# Designing a minibinder against an ABM domain-containing protein

The target was an ABM domain-containing protein from Meira miltonrushii.

Target sequence: MSLGPNFLGKTPGPDSGPFSAVANITAKSESDLKEIMPLLLAVQKNANSNNEPDCTEYKVIQAHDDPLAIVVYEQYNSADALSFHYNQEDFQKFAKAAGEKTSVAHLRFYKHITQ

Starting binder sequence: SYDLEEVDYAELSPEERREVLRQAAELLEEAMEKYERTGDVIYLLQFAQKVSLLAQNPEFREDFKKVVGEEKAKVLFTPFI

The two are predicted to dock like this:
């Protein structure tokens, strides 16, 4: 059985300022991870490039104690930037390949604590 | 109609489950139409967010797959990262 999403938090509204996203994904096997990681790293490279000027951070990290457990930390200037990110070719290639090879245990969007 | 963000699928009768599934399938069709018209994946994410509580229940996931088909049900598993 594929694991479905356990939690998908609502995106901030269109008038929100910068926010972060934290996603937890788990690859279903080492073979699956080897297949999808190059695609995810392409997403990371594009998100950190001038192709996504309003994605201000995109960092793929791996758990020390579970090589299959991946976290992605993301920052966007606006909800439009998030939508733009989802429309990038590299993201769509990754998402198509990864859907049956991962579970998304948690995705939530966070306001930045200031002032 | 049901507030799909709040309903607890485990507490529903079979008749209530059928109506929840019908409403969820209708919302997916609307989201897919917007996605196909605009090319904007955000509409699929908004659907997934609305049904995310329901989708935690494996019985909902299996029932929904039977109603909309395997290909459309994949939206519940899309890694929006």
């Amino acid at each position: 059985m594929s694991l479905g999403p356990n939690f998908l938090g609502k995106t901030p509204g269109p008038d929100s300022g910068p926010f972060s996203a934290v996603a937890n994904i788990t690859a279903k096997s080492e073979s699956d991870l080897k297949e999808i990681m190059p695609l995810l790293l392409a997403v990371q490279k594009n998100a950190n490039s001038n192709n996504e000027p309003d994605c201000t951070e995109y960092k793929v990290i791996q758990a020390h104690d579970d090589p299959l457990a991946i976290v992605v930390y993301e920052q966007y200037n606006s909800a439009d930037a998030l939508s733009f990110h989802y429309n990038q070719e590299d993201f769509q290639k990754f998402a198509k390949a990864a859907g049956e090879k991962t579970s998304v245990a948690h995705l939530r969007f966070y306001k930045h604590i200031t002032q | 109609s049901y507030d799909l963000e709040e309903v607890d699928y485990a507490e529903l009768s079979p008749e209530e489950r059928r109506e929840v599934l019908r409403q969820a399938a209708e919302l997916l069709e609307e989201a897919m139409e917007k996605y196909e018209r605009t090319g904007d994946v955000i509409y699929l994410l908004q659907f997934a967010q609305k049904v995310s509580l329901l989708a935690q229940n494996p019985e909902f996931r299996e029932d929904f797959k039977k109603v909309v088909g395997e290909e459309k049900a994949k939206v519940l598993f899309t890694p929006f990262i």

All structures were computed, and every change in binding is a prediction rather than a measurement.

## Mutant 1

The substitutions D40→L + Q56→S + F80→W + I81→V gave a mutant that greatly outperformed the starting binder in silico and became the working design.

The starting binder had no reliable placement on the target, whereas the mutant had a defined site. Its C-terminal V81 nestled among target A23, I25, L40, V72, F91 and F94, with its backbone hydrogen-bonded to target Y58 and H85. The neighbouring W80 lay against target L8, Y86 and F91 and made a backbone hydrogen bond to that tyrosine. Binder L40 met target P14, A79 and D80, while S56 touched target P5 and bonded to the backbone of target N6.

A valine in a hydrophobic pocket and a broad indole against aromatic rings plausibly anchored the tail, although no substitution was tested alone.

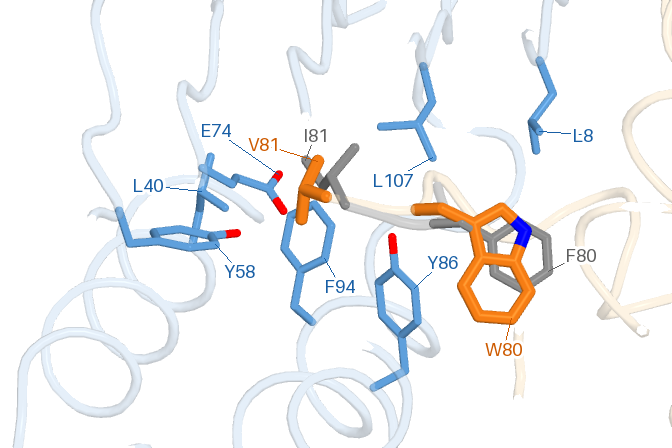
I81→V and F80→W, with old side chains in gray, new ones in orange and target residues, including L8, Y58, Y86 and F94, in blue. These views use one predicted model apiece and draw its polar contacts as dashes; the discussion ignores those that don't recur across predictions.

## Mutant 2

E5→D + L54→A + F77→K outperformed the working design in silico, and all three substitutions were carried forward.

In helix 4, F77 had only grazed target G99 and E100, but K77 formed a salt bridge with that glutamate. Loop residue E5 had lacked a steady partner, while the shorter D5 paired with target K10. Position 54 made no lasting contact in either form. Binder G39 moved its backbone hydrogen bond from target S83 to N87, which V41 now also engaged, and binder L40 left target P14 and D80. The new charge pairs offered a likely explanation for the gain.

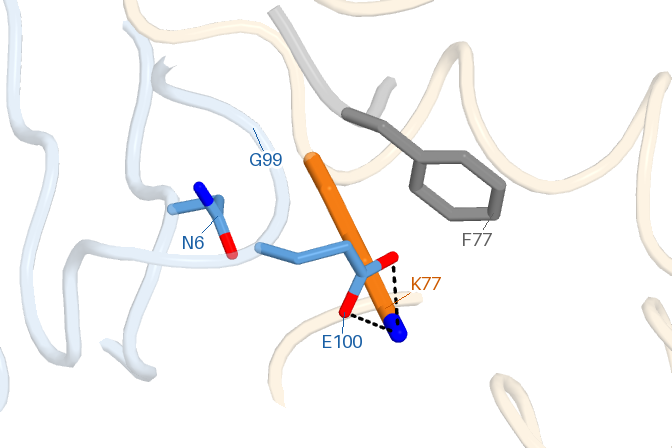
F77→K beside target N6, G99 and E100.

## Mutant 3

With L45→V + Q49→M + S52→D + R61→M, the binder underperformed badly in silico, so the working design was kept.

The mutant could not be placed with confidence. Previously, Q49 had hydrogen-bonded to target T11 and the backbone of target G9, and S52 to the backbone of target L8. Methionine lacks glutamine's amide and aspartate lacks serine's donor hydroxyl, so recognition of this target loop may have suffered. The packing of L45 on target Y86 and R61 on target P5 was also at stake.

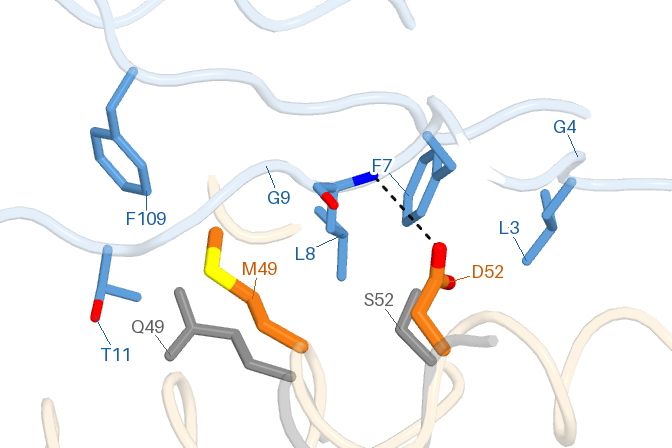
Q49→M and S52→D with target L8, G9 and T11.

## Mutant 4

G39→H + Q49→S + K77→T + W80→Y underperformed by a wide margin in silico and was set aside.

Much of the interface survived. H39 kept the backbone bond to target N87, S49 bonded to the target backbone from L8 to K10, and Y80 touched the same residues as tryptophan had. However, T77 offered target E100 a hydrogen bond in place of a salt bridge, and R61 left target P5. These losses and the smaller ring may have mattered, but did not clearly explain so large a drop.

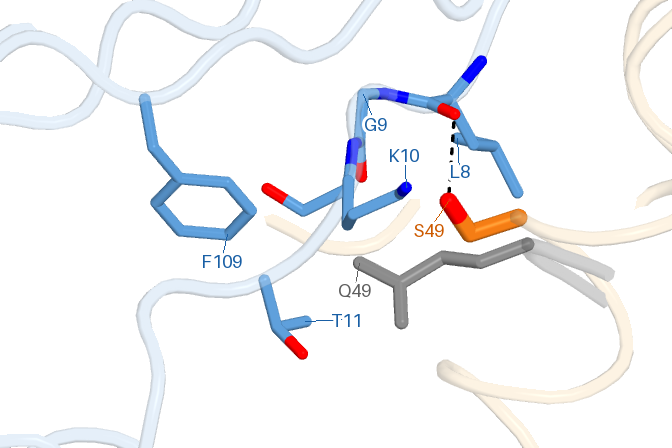
Q49→S beside target L8, G9, K10 and T11.

## Mutant 5

The combination D5→N + L40→W + I42→Y + R61→L markedly underperformed the working design in silico.

Neutral N5 lost the salt bridge to target K10, and L61 no longer reached target P5. W40 settled against target S83, while Y42 exchanged packing on target Y86 for a hydrogen bond to the backbone of target P12. The unchanged Q49 lost its bonds to target G9 and T11, suggesting that the larger rings may have disturbed the fit along that loop.

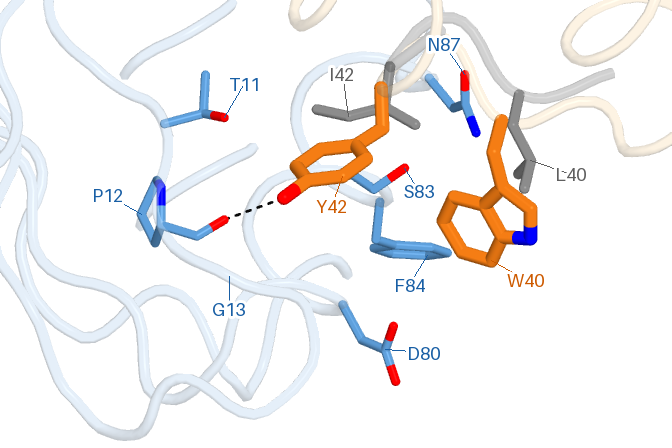
I42→Y and L40→W with target P12, S83 and N87.

## Mutant 6

I42→L + Q49→E + W80→F strongly underperformed in silico and was not retained.

W80 had spanned target L8, Y86 and F91, but phenylalanine kept only Y86, adding a backbone bond to it. Binder V81 also lost touch with target L40. I42 had packed against target S83 and Y86, whereas leucine merely brushed the serine. E49 engaged target K10 and T11 but gave up target L8 and G9. Chemically similar replacements thus seemed to thin the hydrophobic packing in several places.

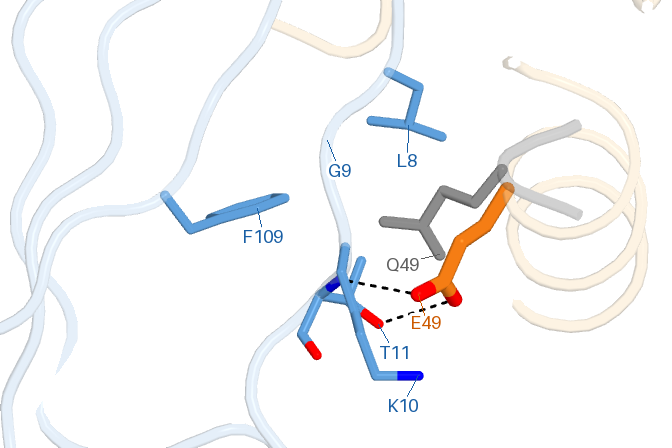
Q49→E with target L8, G9, K10 and T11.

## Mutant 7

Carrying V41→R + Q49→I + K77→L + V81→A, the next mutant underperformed severely in silico.

A81 preserved the backbone bonds to target Y58 and H85 but lost all of valine's packing, probably leaving the pocket underfilled. I49 and L77 still touched the target, yet their hydrocarbon side chains could not reproduce the hydrogen bonds to target G9 and T11 or the salt bridge to target E100. A new bond from R41 to target Q92 evidently did not compensate.

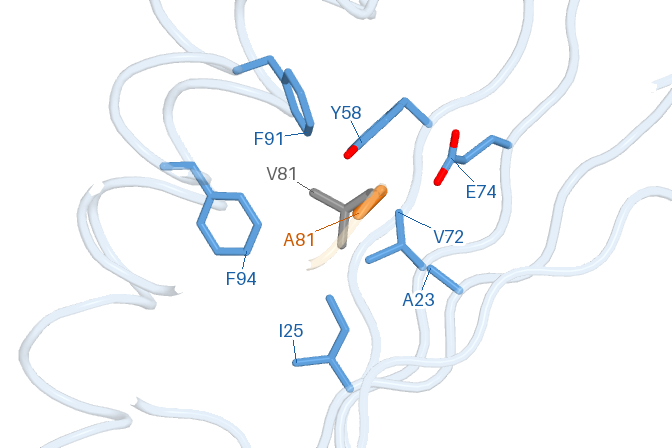
V81→A among target A23, I25, V72, F91 and F94.

## Mutant 8

A48→S + R61→W + L76→I underperformed in silico, leaving the working design unchanged.

S48 skimmed target L8 much as alanine had. W61 lost arginine's contact with target P5, and I76 lost a marginal one with target N6. The K77 salt bridge to target E100 also disappeared. A β-branched isoleucine beside that lysine could have perturbed helix 4, though its effect was not isolated.

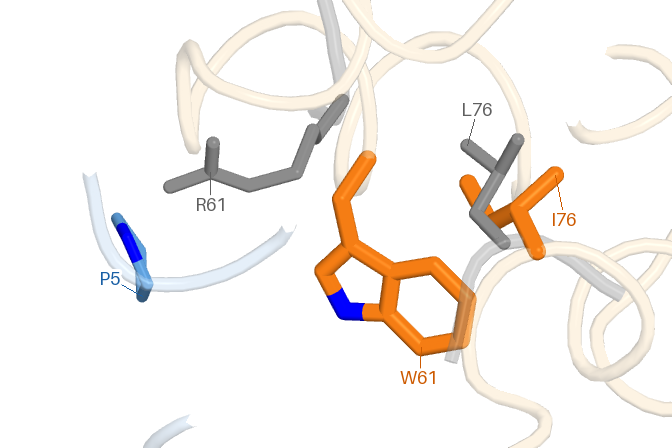
R61→W and L76→I with target P5.

## Mutant 9

After L76→I + K77→R + P79→D, the binder greatly underperformed the working design in silico.

No dependable binding pose emerged. P79 had rested on target F94, A95 and A98, a nonpolar helical surface poorly suited to aspartate, and its ring may also have stiffened the tail leading to W80 and V81. Arginine retained the charge that had paired with target E100, and L76 had scarcely met target N6, making the proline substitution a plausible but unproven cause.

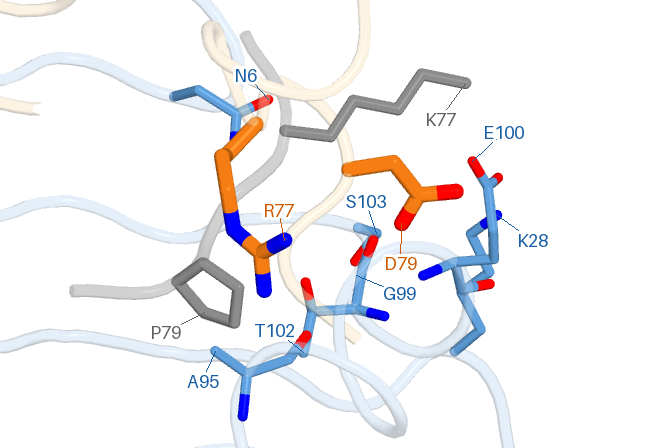
P79→D and K77→R near target A95, G99 and E100, with the mutant laid onto the earlier design's pose.

## Mutant 10

G39→D + L40→K + R61→Y + K74→E underperformed heavily in silico and was discarded.

The binder shifted on the target. D39 formed a salt bridge with target K96, replacing glycine's backbone bond to target N87, and V41 moved from target Y86 and N87 to Q92 and K96. K40 only grazed target Q92, E74 leaned on target E100, and Y61 lost target P5. The new charge pair apparently came with a less favorable overall fit.

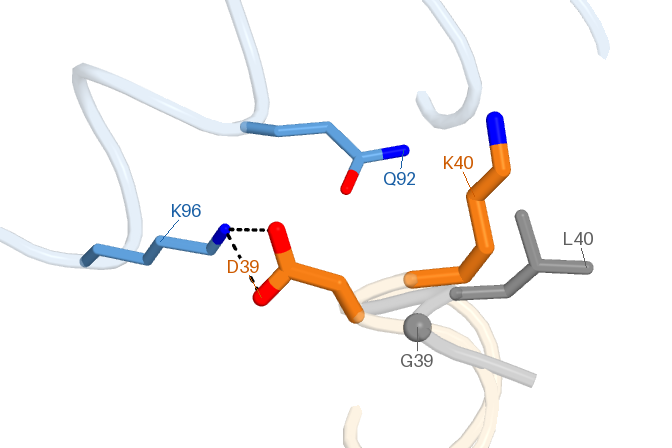
G39→D and L40→K near target Q92 and K96, with the old binder laid onto the new pose.

## Mutant 11

In silico, D5→G + L45→N + A48→V underperformed by a large margin.

The binder's position became uncertain, so only the old contacts offered clues. Glycine removed the carboxylate that had paired with target K10, and asparagine put a polar amide where L45 had covered target Y86. A48 had lain at the edge of contact with target L8. Both asparagine and valine favor helices less than the residues they replaced, which may have weakened helix 2.

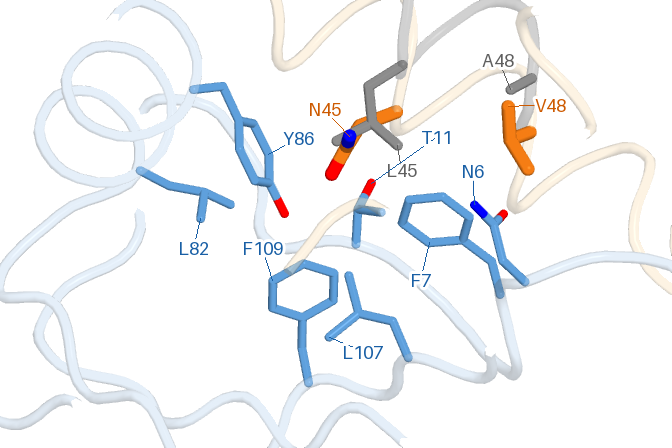
L45→N and A48→V with target F7, T11 and Y86.

## Mutant 12

The set L40→D + I42→S + L76→S + P79→E underperformed sharply in silico and was not adopted.

Each substitution made a nonpolar side chain polar or charged, and no convincing complex remained. Binder L40 and L76 had made only light contacts, but I42 had packed on target S83 and Y86, and P79 on target F94, A95 and A98. Losing hydrophobic cover over these target helices was a reasonable explanation.

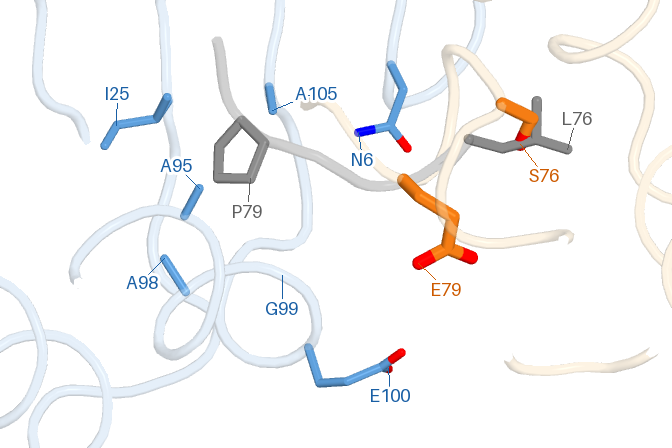
P79→E and L76→S near target N6, A95 and A98, with the mutant laid onto the earlier design's pose.

## Mutant 13

V41→N + Q49→T + R61→N + L76→A produced a binder that greatly underperformed in silico.

Its placement was unresolved. In the working design, V41 had sat against target Y86 and N87, and Q49 had reached target L8, G9 and T11. Asparagine may have been too polar for the first role and threonine too short for the second. The shorter N61 and A76 also offered less reach toward target P5 and N6.

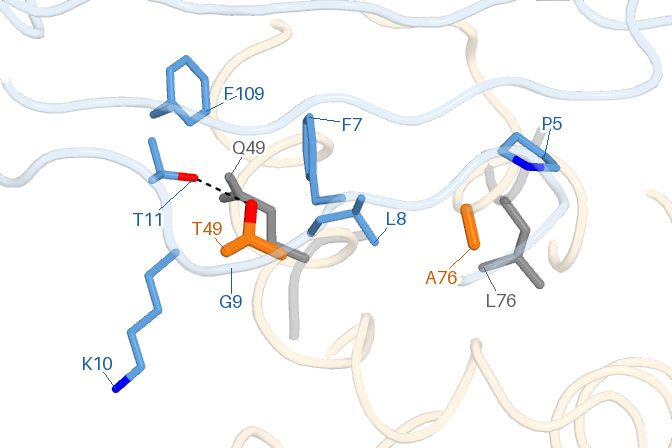
Q49→T and L76→A with target P5, L8, G9 and T11.

## Mutant 14

With I42→F + A48→S + L76→F + P79→A, the mutant underperformed substantially in silico.

It too lacked a trustworthy pose. Phenylalanines added bulk where I42 had met target S83 and Y86 and where L76 had brushed target N6. Alanine removed the proline ring from beside target F94, A95 and A98. Since alanine is uncharged, lost shape or rigidity would fit all the P79 replacements better than charge alone, although each came with other substitutions.

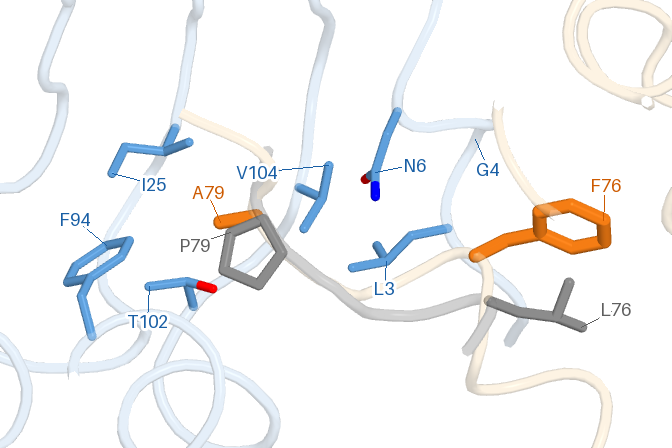
P79→A and L76→F with target N6, I25 and F94.

## Mutant 15

D5→Y + L40→N + Q49→E + V81→I strongly underperformed the working design in silico.

I81 stayed in the pocket and kept its backbone bonds, but no longer packed against target V72 or F91, suggesting that extra volume did not improve the fit. Y5 lost the salt bridge to target K10, and E49 left target L8 and G9 while engaging K10 and T11. N40 gained hydrogen bonds to target S83 and N87, but G39 lost its bond to that asparagine and I42 parted from target Y86.

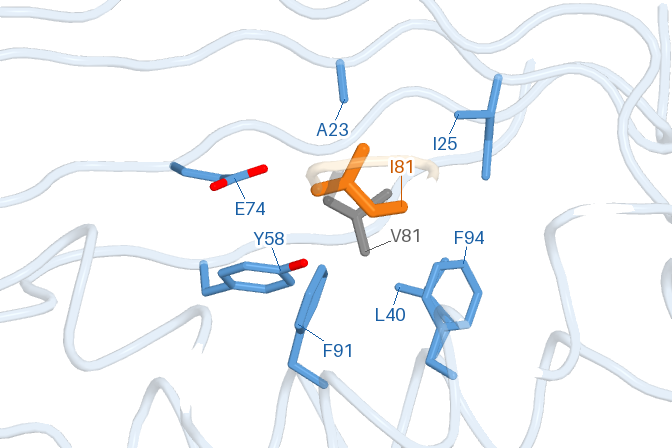
V81→I among target A23, I25, L40, F91 and F94.

## Mutant 16

The substitutions L40→N + S56→Q + K77→F + V81→I led the binder to underperform badly in silico.

Restoring the starting F77 removed the salt bridge to target E100, while the restored Q56 rested on target N6. N40 made only glancing contacts, and I42 again left target Y86. I81 lost packing with target L40, V72 and F91. This second loss of pocket contacts supported a preference for valine's shape, without separating it from the lost charge pair.

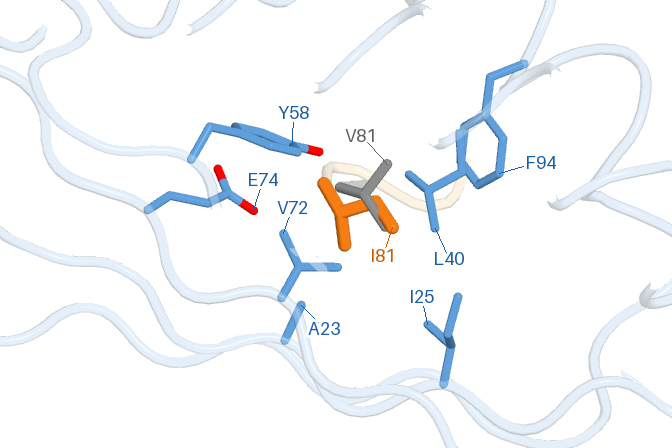
V81→I with target A23, I25, L40, V72 and F94.

## Mutant 17

I42→Y + L45→P + W80→V underperformed severely in silico and was dropped.

No reliable arrangement of the two proteins was found. I42, L45 and W80 had all packed against target Y86, so that ring's surroundings changed on several sides at once. Valine was probably too small to span target L8 and F91 as tryptophan had, and proline, lacking a backbone NH, may have distorted helix 2.

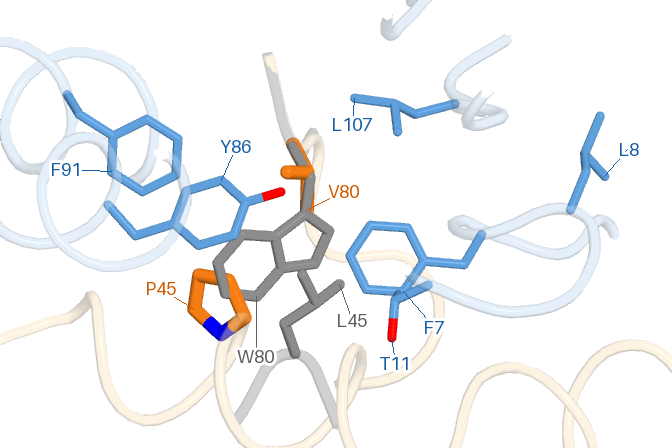
W80→V and L45→P with target L8, Y86 and F91.

## Mutant 18

Compared with the working design, D5→T + L45→F + A48→P + Q49→L greatly underperformed in silico.

The mutant had no well-defined pose. T5 lacked the charge that had attracted target K10, and L49 lacked the amide that had bonded to target G9 and T11. Phenylalanine might have crowded target Y86, while proline within helix 2 could have disrupted the scaffold even though A48 had made little contact itself.

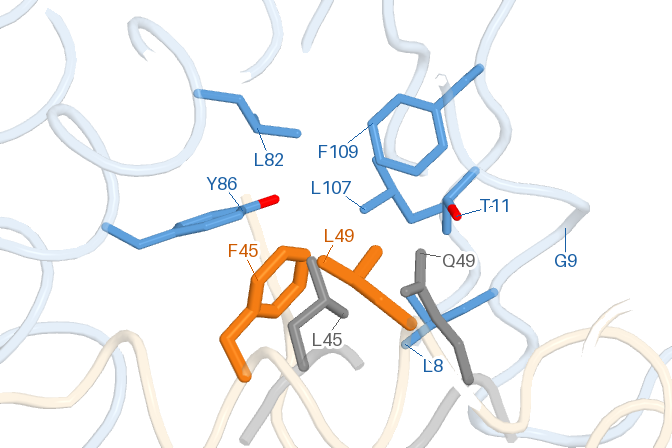
Q49→L and L45→F with target L8, G9, T11 and Y86.

## Mutant 19

D5→Y + I42→H + A48→V + K77→E underperformed markedly in silico, and the working design stood.

Y5 lay against target K10 without a salt bridge. E77 lost the pairing with target E100, as expected for like charges. H42 barely reached target S83 and left target Y86. Although V48 gained packing on target L8, Q49 lost its bond to target T11 and V81 its contact with target F91. The added packing apparently could not offset these losses.

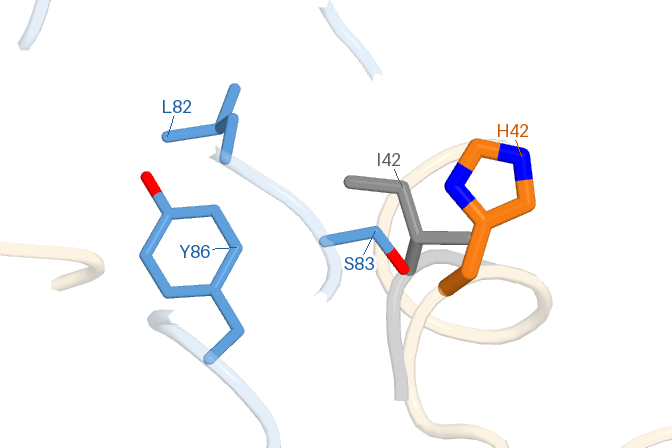
I42→H beside target L82, S83 and Y86.

## What the target wants from a binder

The best design was mutant 2, which carried E5→D + D40→L + L54→A + Q56→S + F77→K + F80→W + I81→V. It far outperformed the starting binder in silico and had a confidently predicted interface.

Final sequence: SYDLDEVDYAELSPEERREVLRQAAELLEEAMEKYERTGLVIYLLQFAQKVSLAASNPEFREDFKKVVGEEKAKVLKTPWV

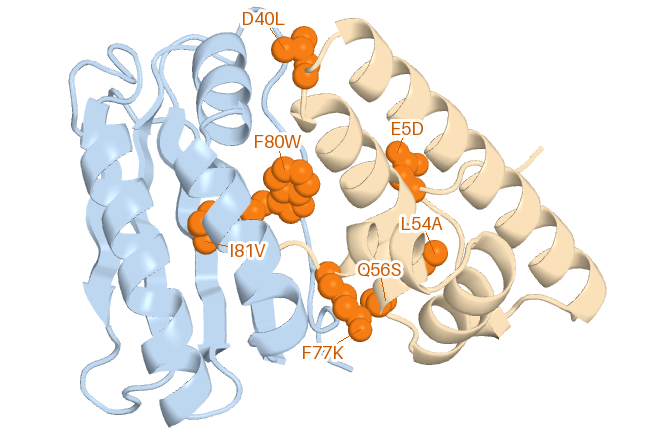
The final complex, with the target in pale blue, the binder in pale orange and side chains that differ from the start as orange spheres.

Because substitutions always came in groups, preferences at single positions remained inferences. The predictions favored a hydrophobic binder tail, with P79 against target F94, A95 and A98, a large aromatic W80 across target L8, Y86 and F91, and a valine-sized residue 81 in the pocket, its backbone bonded to target Y58 and H85.

Along helix 2, they favored aliphatic V41, I42 and L45 around target Y86, followed by neutral, polar Q49 and S52 bonding to the target loop from L8 to T11. The backbones of G39 and V41 held target N87, and the long R61 side chain reached target P5. Complementary charges completed the interface, with acidic D5 facing target K10 and basic K77 facing target E100.

The predictions disfavored mutants that resized V81, shrank W80, replaced P79 or Q49, removed either salt bridge, or put proline into helix 2. New contacts elsewhere did not make up for those changes.